# Recognition of a Helical Antitoxin Surface by a Minibinder

A surface built from helices poses a problem of both shape and charge: a partner must cover nonpolar side chains of uneven height while accommodating the charged groups beside them. Here the surface, a mix of leucines, alanines and a tyrosine with arginine, lysine and glutamates, belonged to the Antitoxin Xre/MbcA/ParS-like toxin-binding domain-containing protein from Sphingomonadales.

Target sequence: MAGDPTSSALLSAGLRAFFLLAEEWQLSEAEQAILLGSPTIPELERWRCGETLSASGETLERISYLLGIYKAIHTLLPVPVRANEWLRAANSAPELGGHSALDWLLGGNIADLRSIRAYLDAQLR

Starting 67-residue minibinder: DEEDEEDEEDEEEIEKKKKKKKKIKEIIKELKKEKEKTSKEAKKTGSPELKWLVKILEGIIEFLESL

Co-folded model of the target and the binder:
């Protein structure tokens, strides 16, 4: 129960993937914290070093949405510079209301992560 | 001489990217092994948490394969 090695390994794997995503999207440390559910900066640094005891299932769920969002964007826009630009560009689509996708993601709500993922899934058709 | 230095820097950048991709492939291999182990344990115990974690692992692997 406490100290389940499988659960700790899965949290660690998810965070390793997230930090690779953060590198690809050139996210600031503050942005990384918001996307992961607003850990303190010392907590985030512990997670970066593989110490994941304070991470939760919500942390994994957020990571899962973000990885799916990354895949969807980069499928639509295979050139990374273009994907990065799209992520930050104001978007007039009704679902985005003139805000960028990144603006919505940085609102801190897991529901917005889910909504952006759904929007992108619709574009992949 | 400057061109020689730029050529060395280009080769170094190419080698860094190659090393990063090799690291990612090693991570994928480890995670696929962990996914199989977790999937077997989920089936054995019937744990909904382990089943959910298998789905998360699948997403992580898929992401890494997309890099």
């Amino acid at each position: 129960m406490a100290g389940d090695p499988t659960s700790s390994a899965l949290l660690s794997a998810g965070l390793r993937a997230f930090f690779l995503l953060a590198e690809e999207w050139q996210l600031s440390e503050a942005e990384q914290a918001i996307l992961l559910g607003s850990p303190t900066i010392p907590e985030l640094e512990r997670w970066r070093c593989g110490e994941t005891l304070s991470a939760s299932g919500e942390t994994l769920e957020r990571i899962s949405y973000l990885l799916g969002i990354y895949k969807a964007i980069h499928t639509l826009l295979p050139v990374p510079v273009r994907a990065n630009e799209w992520l930050r560009a104001a978007n007039s689509a009704p679902e985005l209301g003139g805000h960028s996708a990144l603006d919505w993601l940085l609102g801190g709500n897991i529901a917005d992560l889910r909504s952006i993922r759904a929007y992108l899934d619709a574009q992949l058709r | 001489d400057e061109e020689d230095e730029e050529d060395e820097e280009d080769e170094e950048e190419i080698e860094k990217k190659k090393k990063k991709k090799k690291k990612i492939k090693e991570i994928i291999k480890e995670l696929k092994k962990e996914k199989e182990k977790t999937s077997k344990e989920a089936k054995k115990t019937g744990s909904p948490e382990l089943k959910w974690l298998v789905k998360i692992l699948e997403g992580i692997i898929e992401f890494l394969e997309s890099l």

The binder met the target with two helices. Each round introduced mutations into the best binder so far, called the reference. However plausible, all structures and binding effects described here were computed, not measured.

## Round 1: p.Ile27Leu + p.Ile56Val

Judged against the starting design, p.Ile27Leu + p.Ile56Val conferred greatly improved predicted binding and became the reference. In the binder's first helix, Leu27 lay against target Arg16, as isoleucine had. In the second, Ile56 had only grazed target Leu60 and Ser64, whereas Val56 settled onto that leucine. The smaller side chain may have seated better, but neither mutation was tested alone. Elsewhere, binder Lys20 lost its salt bridge to target Glu24, and binder Leu67 left target Tyr70.

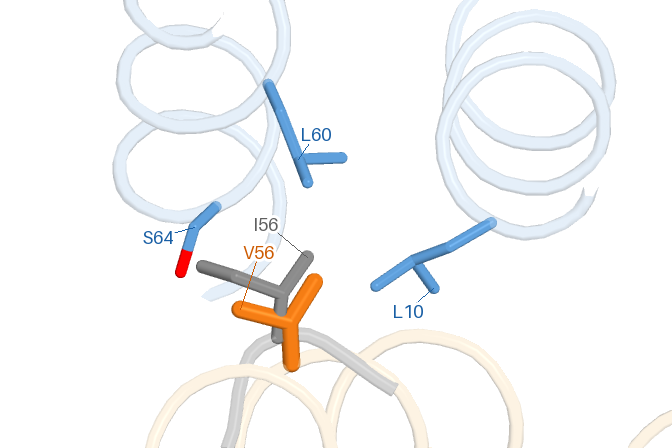
The p.Ile56Val site, with the old side chain gray, the new one orange, and target Leu10, Leu60 and Ser64 blue. Only one of the repeated predictions is pictured each time, with dashes for its possible hydrogen bonds; the discussion ignores those that don't recur across predictions.

## Round 2: p.Lys16Arg + p.Glu34Leu

Introduced into the reference, p.Lys16Arg + p.Glu34Leu produced a predicted gain in binding and was kept. Binder position 16 made no lasting contact in either form. Further along the first helix, Glu34 had brushed target Thr6, while Leu34 covered target Ala9. That nonpolar pairing was the likelier source of the gain.

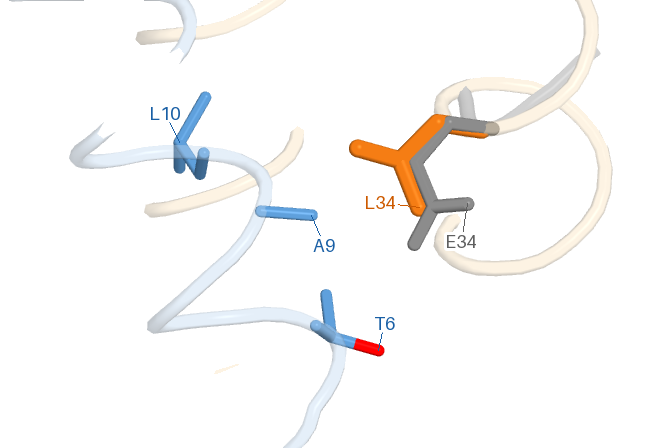
The p.Glu34Leu site with target Thr6, Ala9 and Leu10.

## Round 3: p.Leu31Arg + p.Phe63Leu

The modelled complex with p.Leu31Arg + p.Phe63Leu held far less tightly, and the reference stood. Phe63, in the binder's second helix, had spanned target Ala17, Leu20, Leu21, Leu67 and Tyr70; leucine no longer reached the first two. Binder Arg31 kept the contact with target Ala13 but brought positive charge near target Arg16. Poorer filling and repulsion may both have contributed.

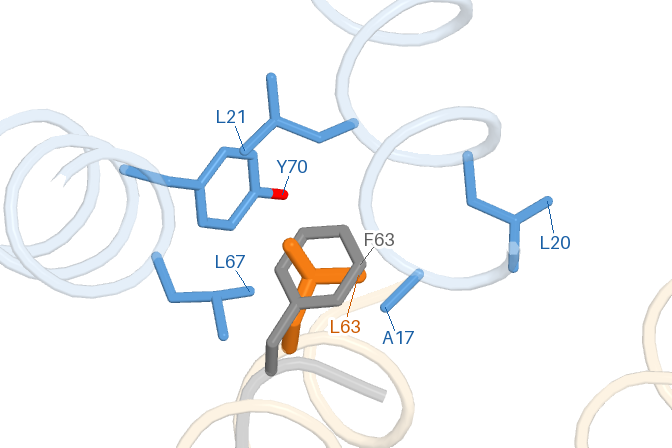
The p.Phe63Leu site with target Ala17, Leu20, Leu21, Leu67 and Tyr70.

## Round 4: p.Trp52Tyr + p.Phe63His

Compared with the reference, p.Trp52Tyr + p.Phe63His was predicted to reduce affinity sharply and was dropped. Binder Trp52 had rested on target Leu60 and Glu61. The variant could not be placed reliably, so its contacts were unknown, although polar histidine would plausibly suit the greasy pocket around binder Phe63 poorly.

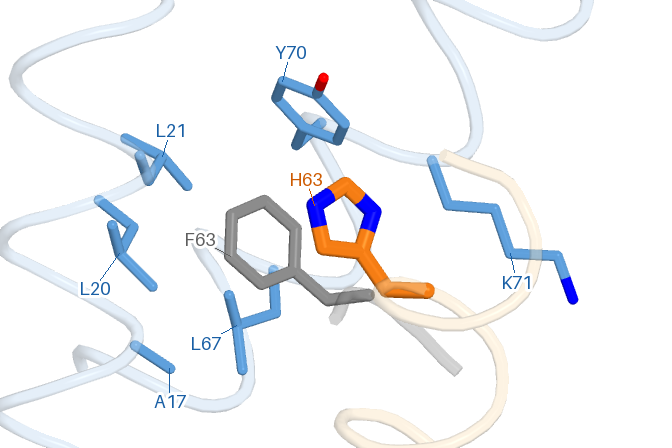
The p.Phe63His site, overlaid on the earlier pose, with target Ala17, Leu20, Leu21, Leu67, Tyr70 and Lys71.

## Round 5: p.Lys23Phe + p.Leu57Ile

In this binder, p.Lys23Phe + p.Leu57Ile was a predicted improvement and entered the reference. Binder Lys23 had lacked a stable partner, but Phe23 lay across target Arg16 and Leu20, probably extending the buried surface. Binder Ile57 preserved the contact with target Leu10. The first helix also gained packing through Lys20, Leu27 and Leu34, on target Leu20, Ala13 and Leu10 respectively.

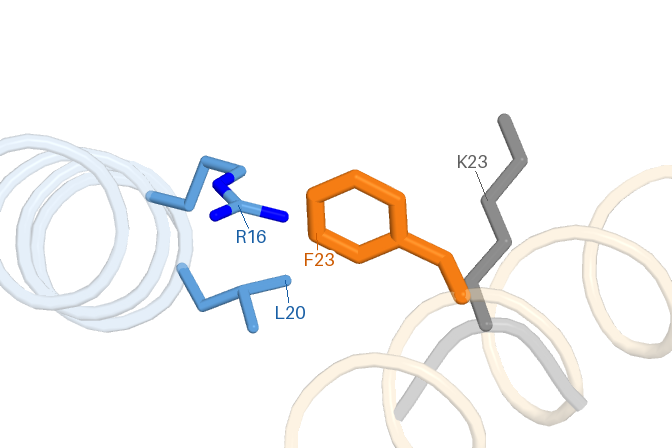
The p.Lys23Phe site with target Arg16 and Leu20.

## Round 6: p.Phe23Asp + p.Ile57Tyr + p.Phe63Val

The p.Phe23Asp + p.Ile57Tyr + p.Phe63Val variant was predicted to bind far worse and was discarded. No trustworthy bound arrangement emerged. Two interface rings had been removed and a bulkier residue put where isoleucine met target Leu10; any of these could have mattered.

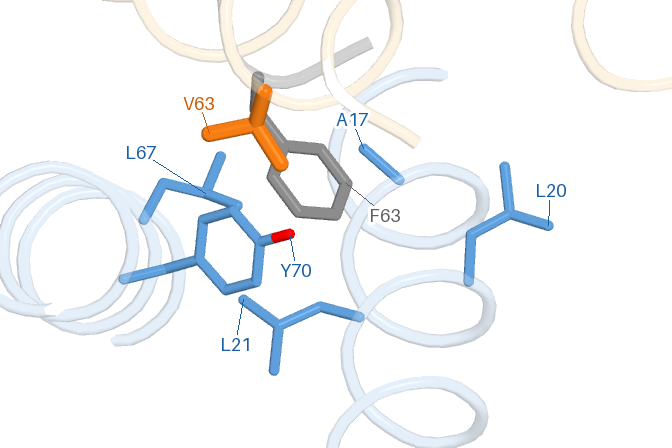
The p.Phe63Val site with target Ala17, Leu20, Leu21, Leu67 and Tyr70.

## Round 7: p.Leu27Ala + p.Leu34Phe

Against the reference, p.Leu27Ala + p.Leu34Phe conferred greatly diminished predicted binding and was not kept. Binder Ala27 lost leucine's hold on target Ala13 and Arg16, and the salt bridge from binder Glu30 to that arginine disappeared. Binder Phe34 retained target Thr6 and Leu10 but lost Ala9. Side-chain size along the first helix appeared to matter.

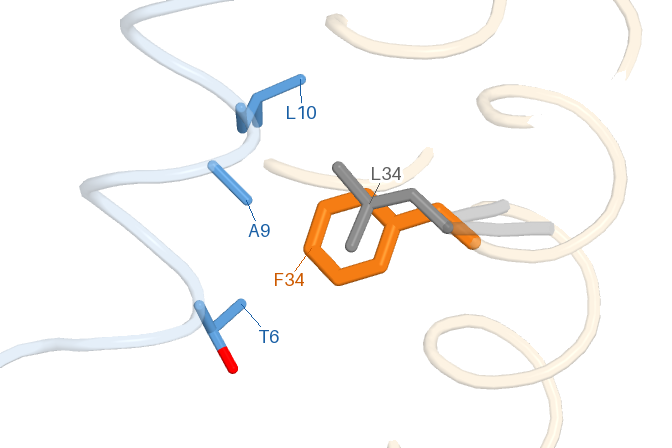
The p.Leu34Phe site with target Thr6, Ala9 and Leu10.

## Round 8: p.Leu31Trp + p.Phe63Tyr

Introducing p.Leu31Trp + p.Phe63Tyr produced a large loss in computed binding, leaving the reference unchanged. The variant's placement was uncertain. Tryptophan may have been too bulky where leucine met target Ala13, or tyrosine's hydroxyl may have been costly to bury in the pocket.

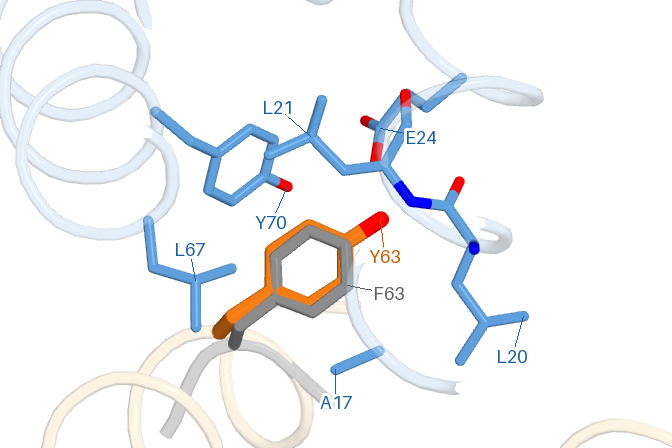
The p.Phe63Tyr site with target Ala17, Leu20, Leu21, Glu24, Leu67 and Tyr70.

## Round 9: p.Ile24Val + p.Glu30Asp + p.Leu53His

The modelled complex with p.Ile24Val + p.Glu30Asp + p.Leu53His held about as tightly as the reference, which remained. The binder's shorter Val24 drew back from target Leu20, and its Asp30 lost the bridge to target Arg16. Binder His53 still met target Leu10, although binder Val56 no longer did. These contacts did not explain why the losses cost so little.

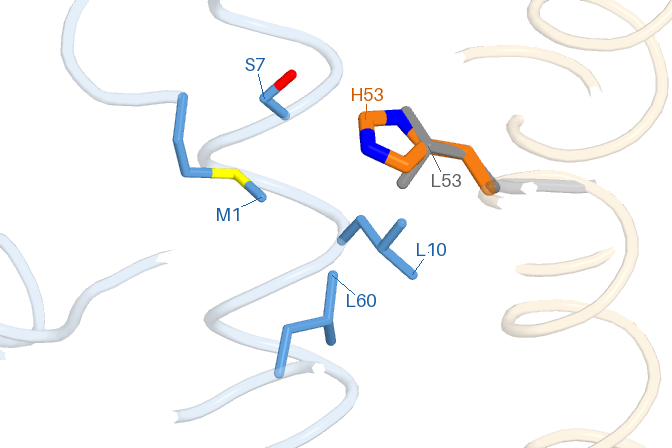
The p.Leu53His site with target Met1, Ser7, Leu10 and Leu60.

## Round 10: p.Ile24Val + p.Leu34Lys + p.Ile57Val

The combination p.Ile24Val + p.Leu34Lys + p.Ile57Val was predicted to reduce affinity greatly and was rejected. Binder Leu34 had covered target Thr6, Ala9 and Leu10, whereas lysine merely skimmed the alanine. Binder Val57 stayed on target Leu10, but binder Val56 left it, and binder Leu27 left target Ala13. Binder Val24 again loosened from target Leu20. Since round 9 had tolerated that, suspicion fell mainly on the lysine.

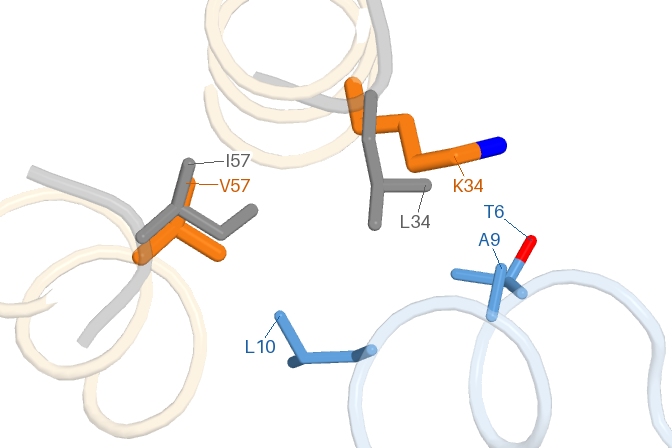
The p.Leu34Lys and p.Ile57Val sites with target Thr6, Ala9 and Leu10.

## Round 11: p.Ile60Trp + p.Leu67Val

For predicted binding, p.Ile60Trp + p.Leu67Val was a setback and was set aside. Binder Ile60 had touched target Leu67; tryptophan added target Leu10, Gly14, Leu60 and Ile63, with a hydrogen bond to Ser64. At the binder's terminus, Val67 kept target Glu24 but traded target Leu20 for Tyr70. Binder Leu27 gained target Ala17, and binder Val56 lost target Leu10. The broader contacts left the decline unexplained.

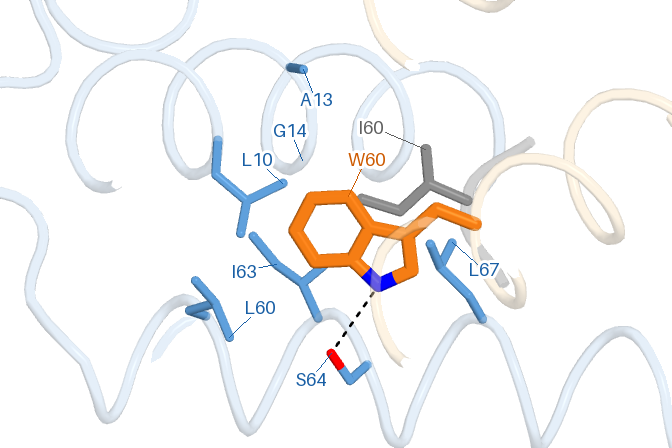
The p.Ile60Trp site with target Leu10, Gly14, Leu60, Ile63, Ser64 and Leu67.

## Round 12: p.Glu11Pro + p.Leu53Gln + p.Ser66Leu

The p.Glu11Pro + p.Leu53Gln + p.Ser66Leu variant was predicted to bind better and became the reference. Binder position 11 stayed out of steady contact, and Gln53 met target Leu10 as leucine had. Near the end of the second helix, Ser66 had scarcely reached target Tyr70, whereas Leu66 lay against target Tyr70 and Lys71. This added nonpolar cover was the simplest explanation, though it was not isolated.

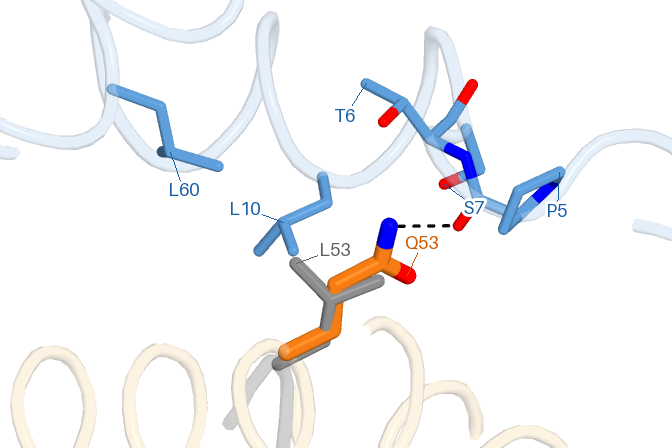
The p.Leu53Gln site with target Pro5, Thr6, Ser7, Leu10 and Leu60.

## Round 13: p.Lys20Arg + p.Leu66Ile

Judged against the reference, p.Lys20Arg + p.Leu66Ile conferred essentially no change in predicted binding and was not adopted. Binder Arg20 kept the salt bridges to target Glu23 and Glu24 while giving up packing on target Leu20. Binder Ile66 still covered target Tyr70 and Lys71. Conserving charge and nonpolar character apparently sufficed.

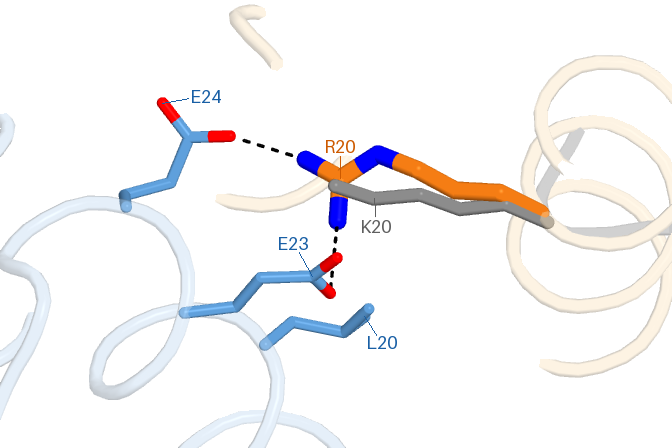
The p.Lys20Arg site with target Leu20, Glu23 and Glu24.

## Round 14: p.Glu9Leu + p.Glu62Asp

Introducing p.Glu9Leu + p.Glu62Asp produced no appreciable change in computed binding, so the reference stood. Binder position 9, in a loop, had no persistent partner either way. Binder Asp62 kept glutamate's bridge to target Lys71 and also packed against it, suggesting that either acid could serve.

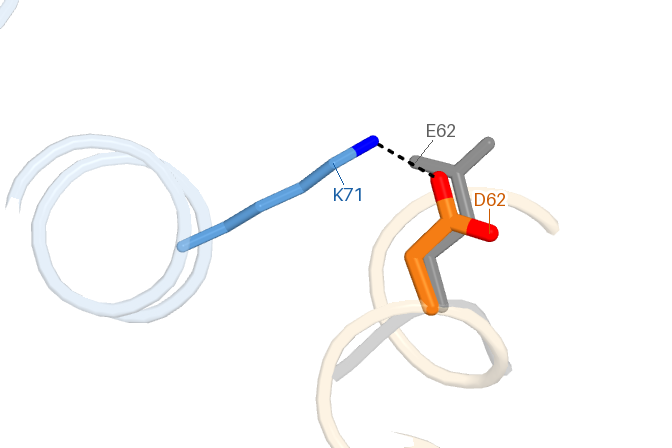
The p.Glu62Asp site with target Lys71.

## Round 15: p.Phe23Glu + p.Ile57Tyr

The modelled complex with p.Phe23Glu + p.Ile57Tyr held less tightly, and the pair was dropped. Binder Tyr57 remained on target Leu10, but Glu23 lost the ring's contacts with target Arg16 and Leu20, forming no salt bridge in exchange. Binder Lys20, Leu27 and Glu30 also shed contacts, although binder Ile60 gained target Ala13 and Gly14. Position 23 seemed better served by packing than by opposite charge.

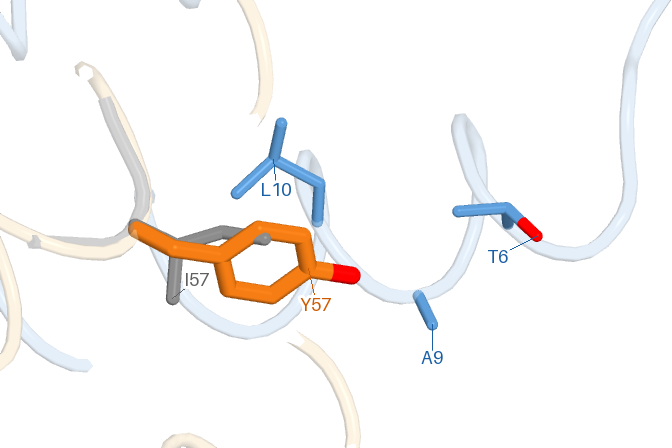
The p.Ile57Tyr site with target Thr6, Ala9 and Leu10.

## Round 16: p.Lys20Leu + p.Phe63Ile + p.Leu64Ser

Relative to the reference, p.Lys20Leu + p.Phe63Ile + p.Leu64Ser was predicted to reduce affinity severely and was discarded. No dependable geometry was obtained. The binder had given up the charge that paired with target Glu23 and Glu24, its pocket-filling ring, and a leucine lightly touching target Ala17 and Leu20. Their effects could not be separated.

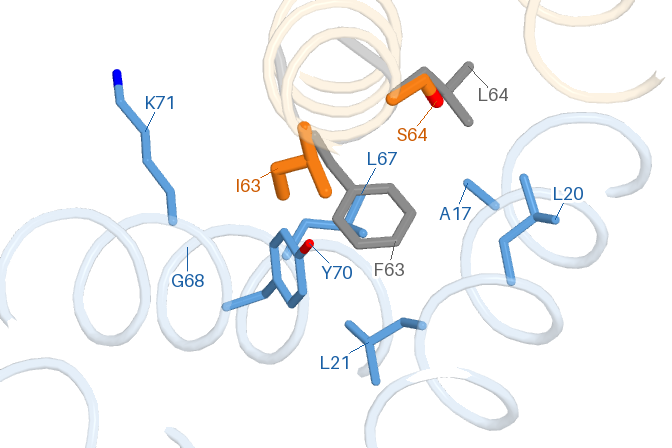
The p.Phe63Ile and p.Leu64Ser sites with target Ala17, Leu20, Leu21, Leu67 and Tyr70.

## Round 17: p.Leu34Val + p.Leu66Met

In this binder, p.Leu34Val + p.Leu66Met was a predicted setback and was not retained. Binder Val34 lost target Ala9 and Leu10 and only grazed Thr6. Binder Met66 kept target Lys71 but lost Tyr70. Thinner packing at either site could have been responsible.

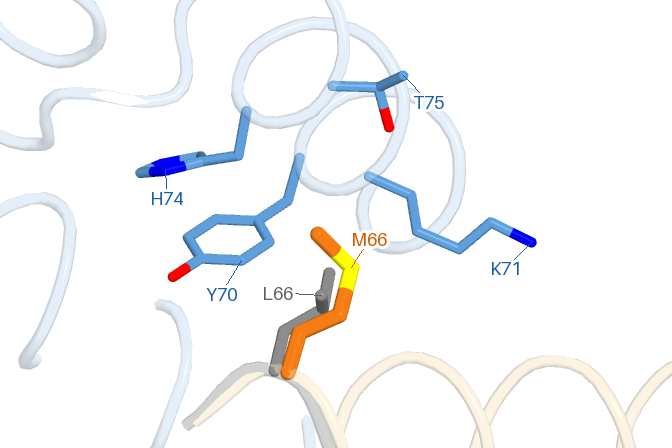
The p.Leu66Met site with target Tyr70, Lys71, His74 and Thr75.

## The resulting design

The best design carried the mutations of rounds 1, 2, 5 and 12. It was predicted to bind far better than the starting design, with a confidently modelled interface.

Final sequence: DEEDEEDEEDPEEIERKKKKKKFIKELIKELKKLKEKTSKEAKKTGSPELKWQVKVIEGIIEFLELL

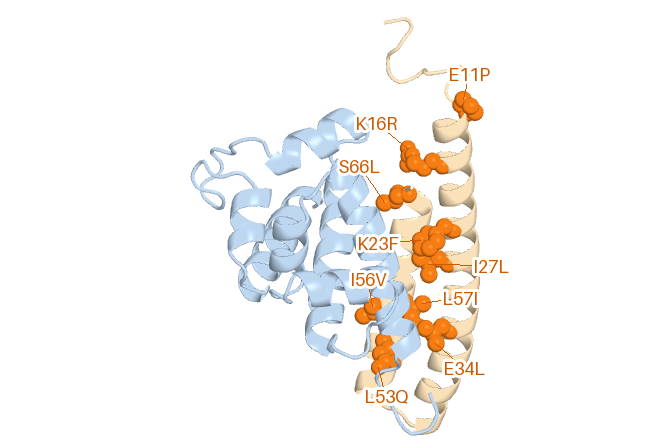
The final complex, with the target pale blue, the binder pale orange and side chains differing from the start as orange spheres.

## What the target asked of a binder

The predictions favored nonpolar packing from both binder helices, although mutations always came in groups and individual preferences remained inferences. On the first helix, they favored Phe23 over target Arg16 and Leu20, and leucines at 27, 31 and 34 along target Ala9, Leu10 and Ala13. On the second, they favored Phe63 in the pocket of target Ala17, Leu20, Leu21, Leu67 and Tyr70; every variant that replaced it fared far worse. Binder Trp52, aliphatic residues at 56, 57 and 60, and leucine or isoleucine at 66 completed that face.

At the margins, the favored designs held a positive residue at binder position 20 for target Glu23 and Glu24, and an acid at 62 for target Lys71, while position 53 tolerated polar side chains. The predictions argued against charge at binder positions 23, 31 and 34, shortening at 27 or 34, and large aromatics at 31, 34, 57 or 60.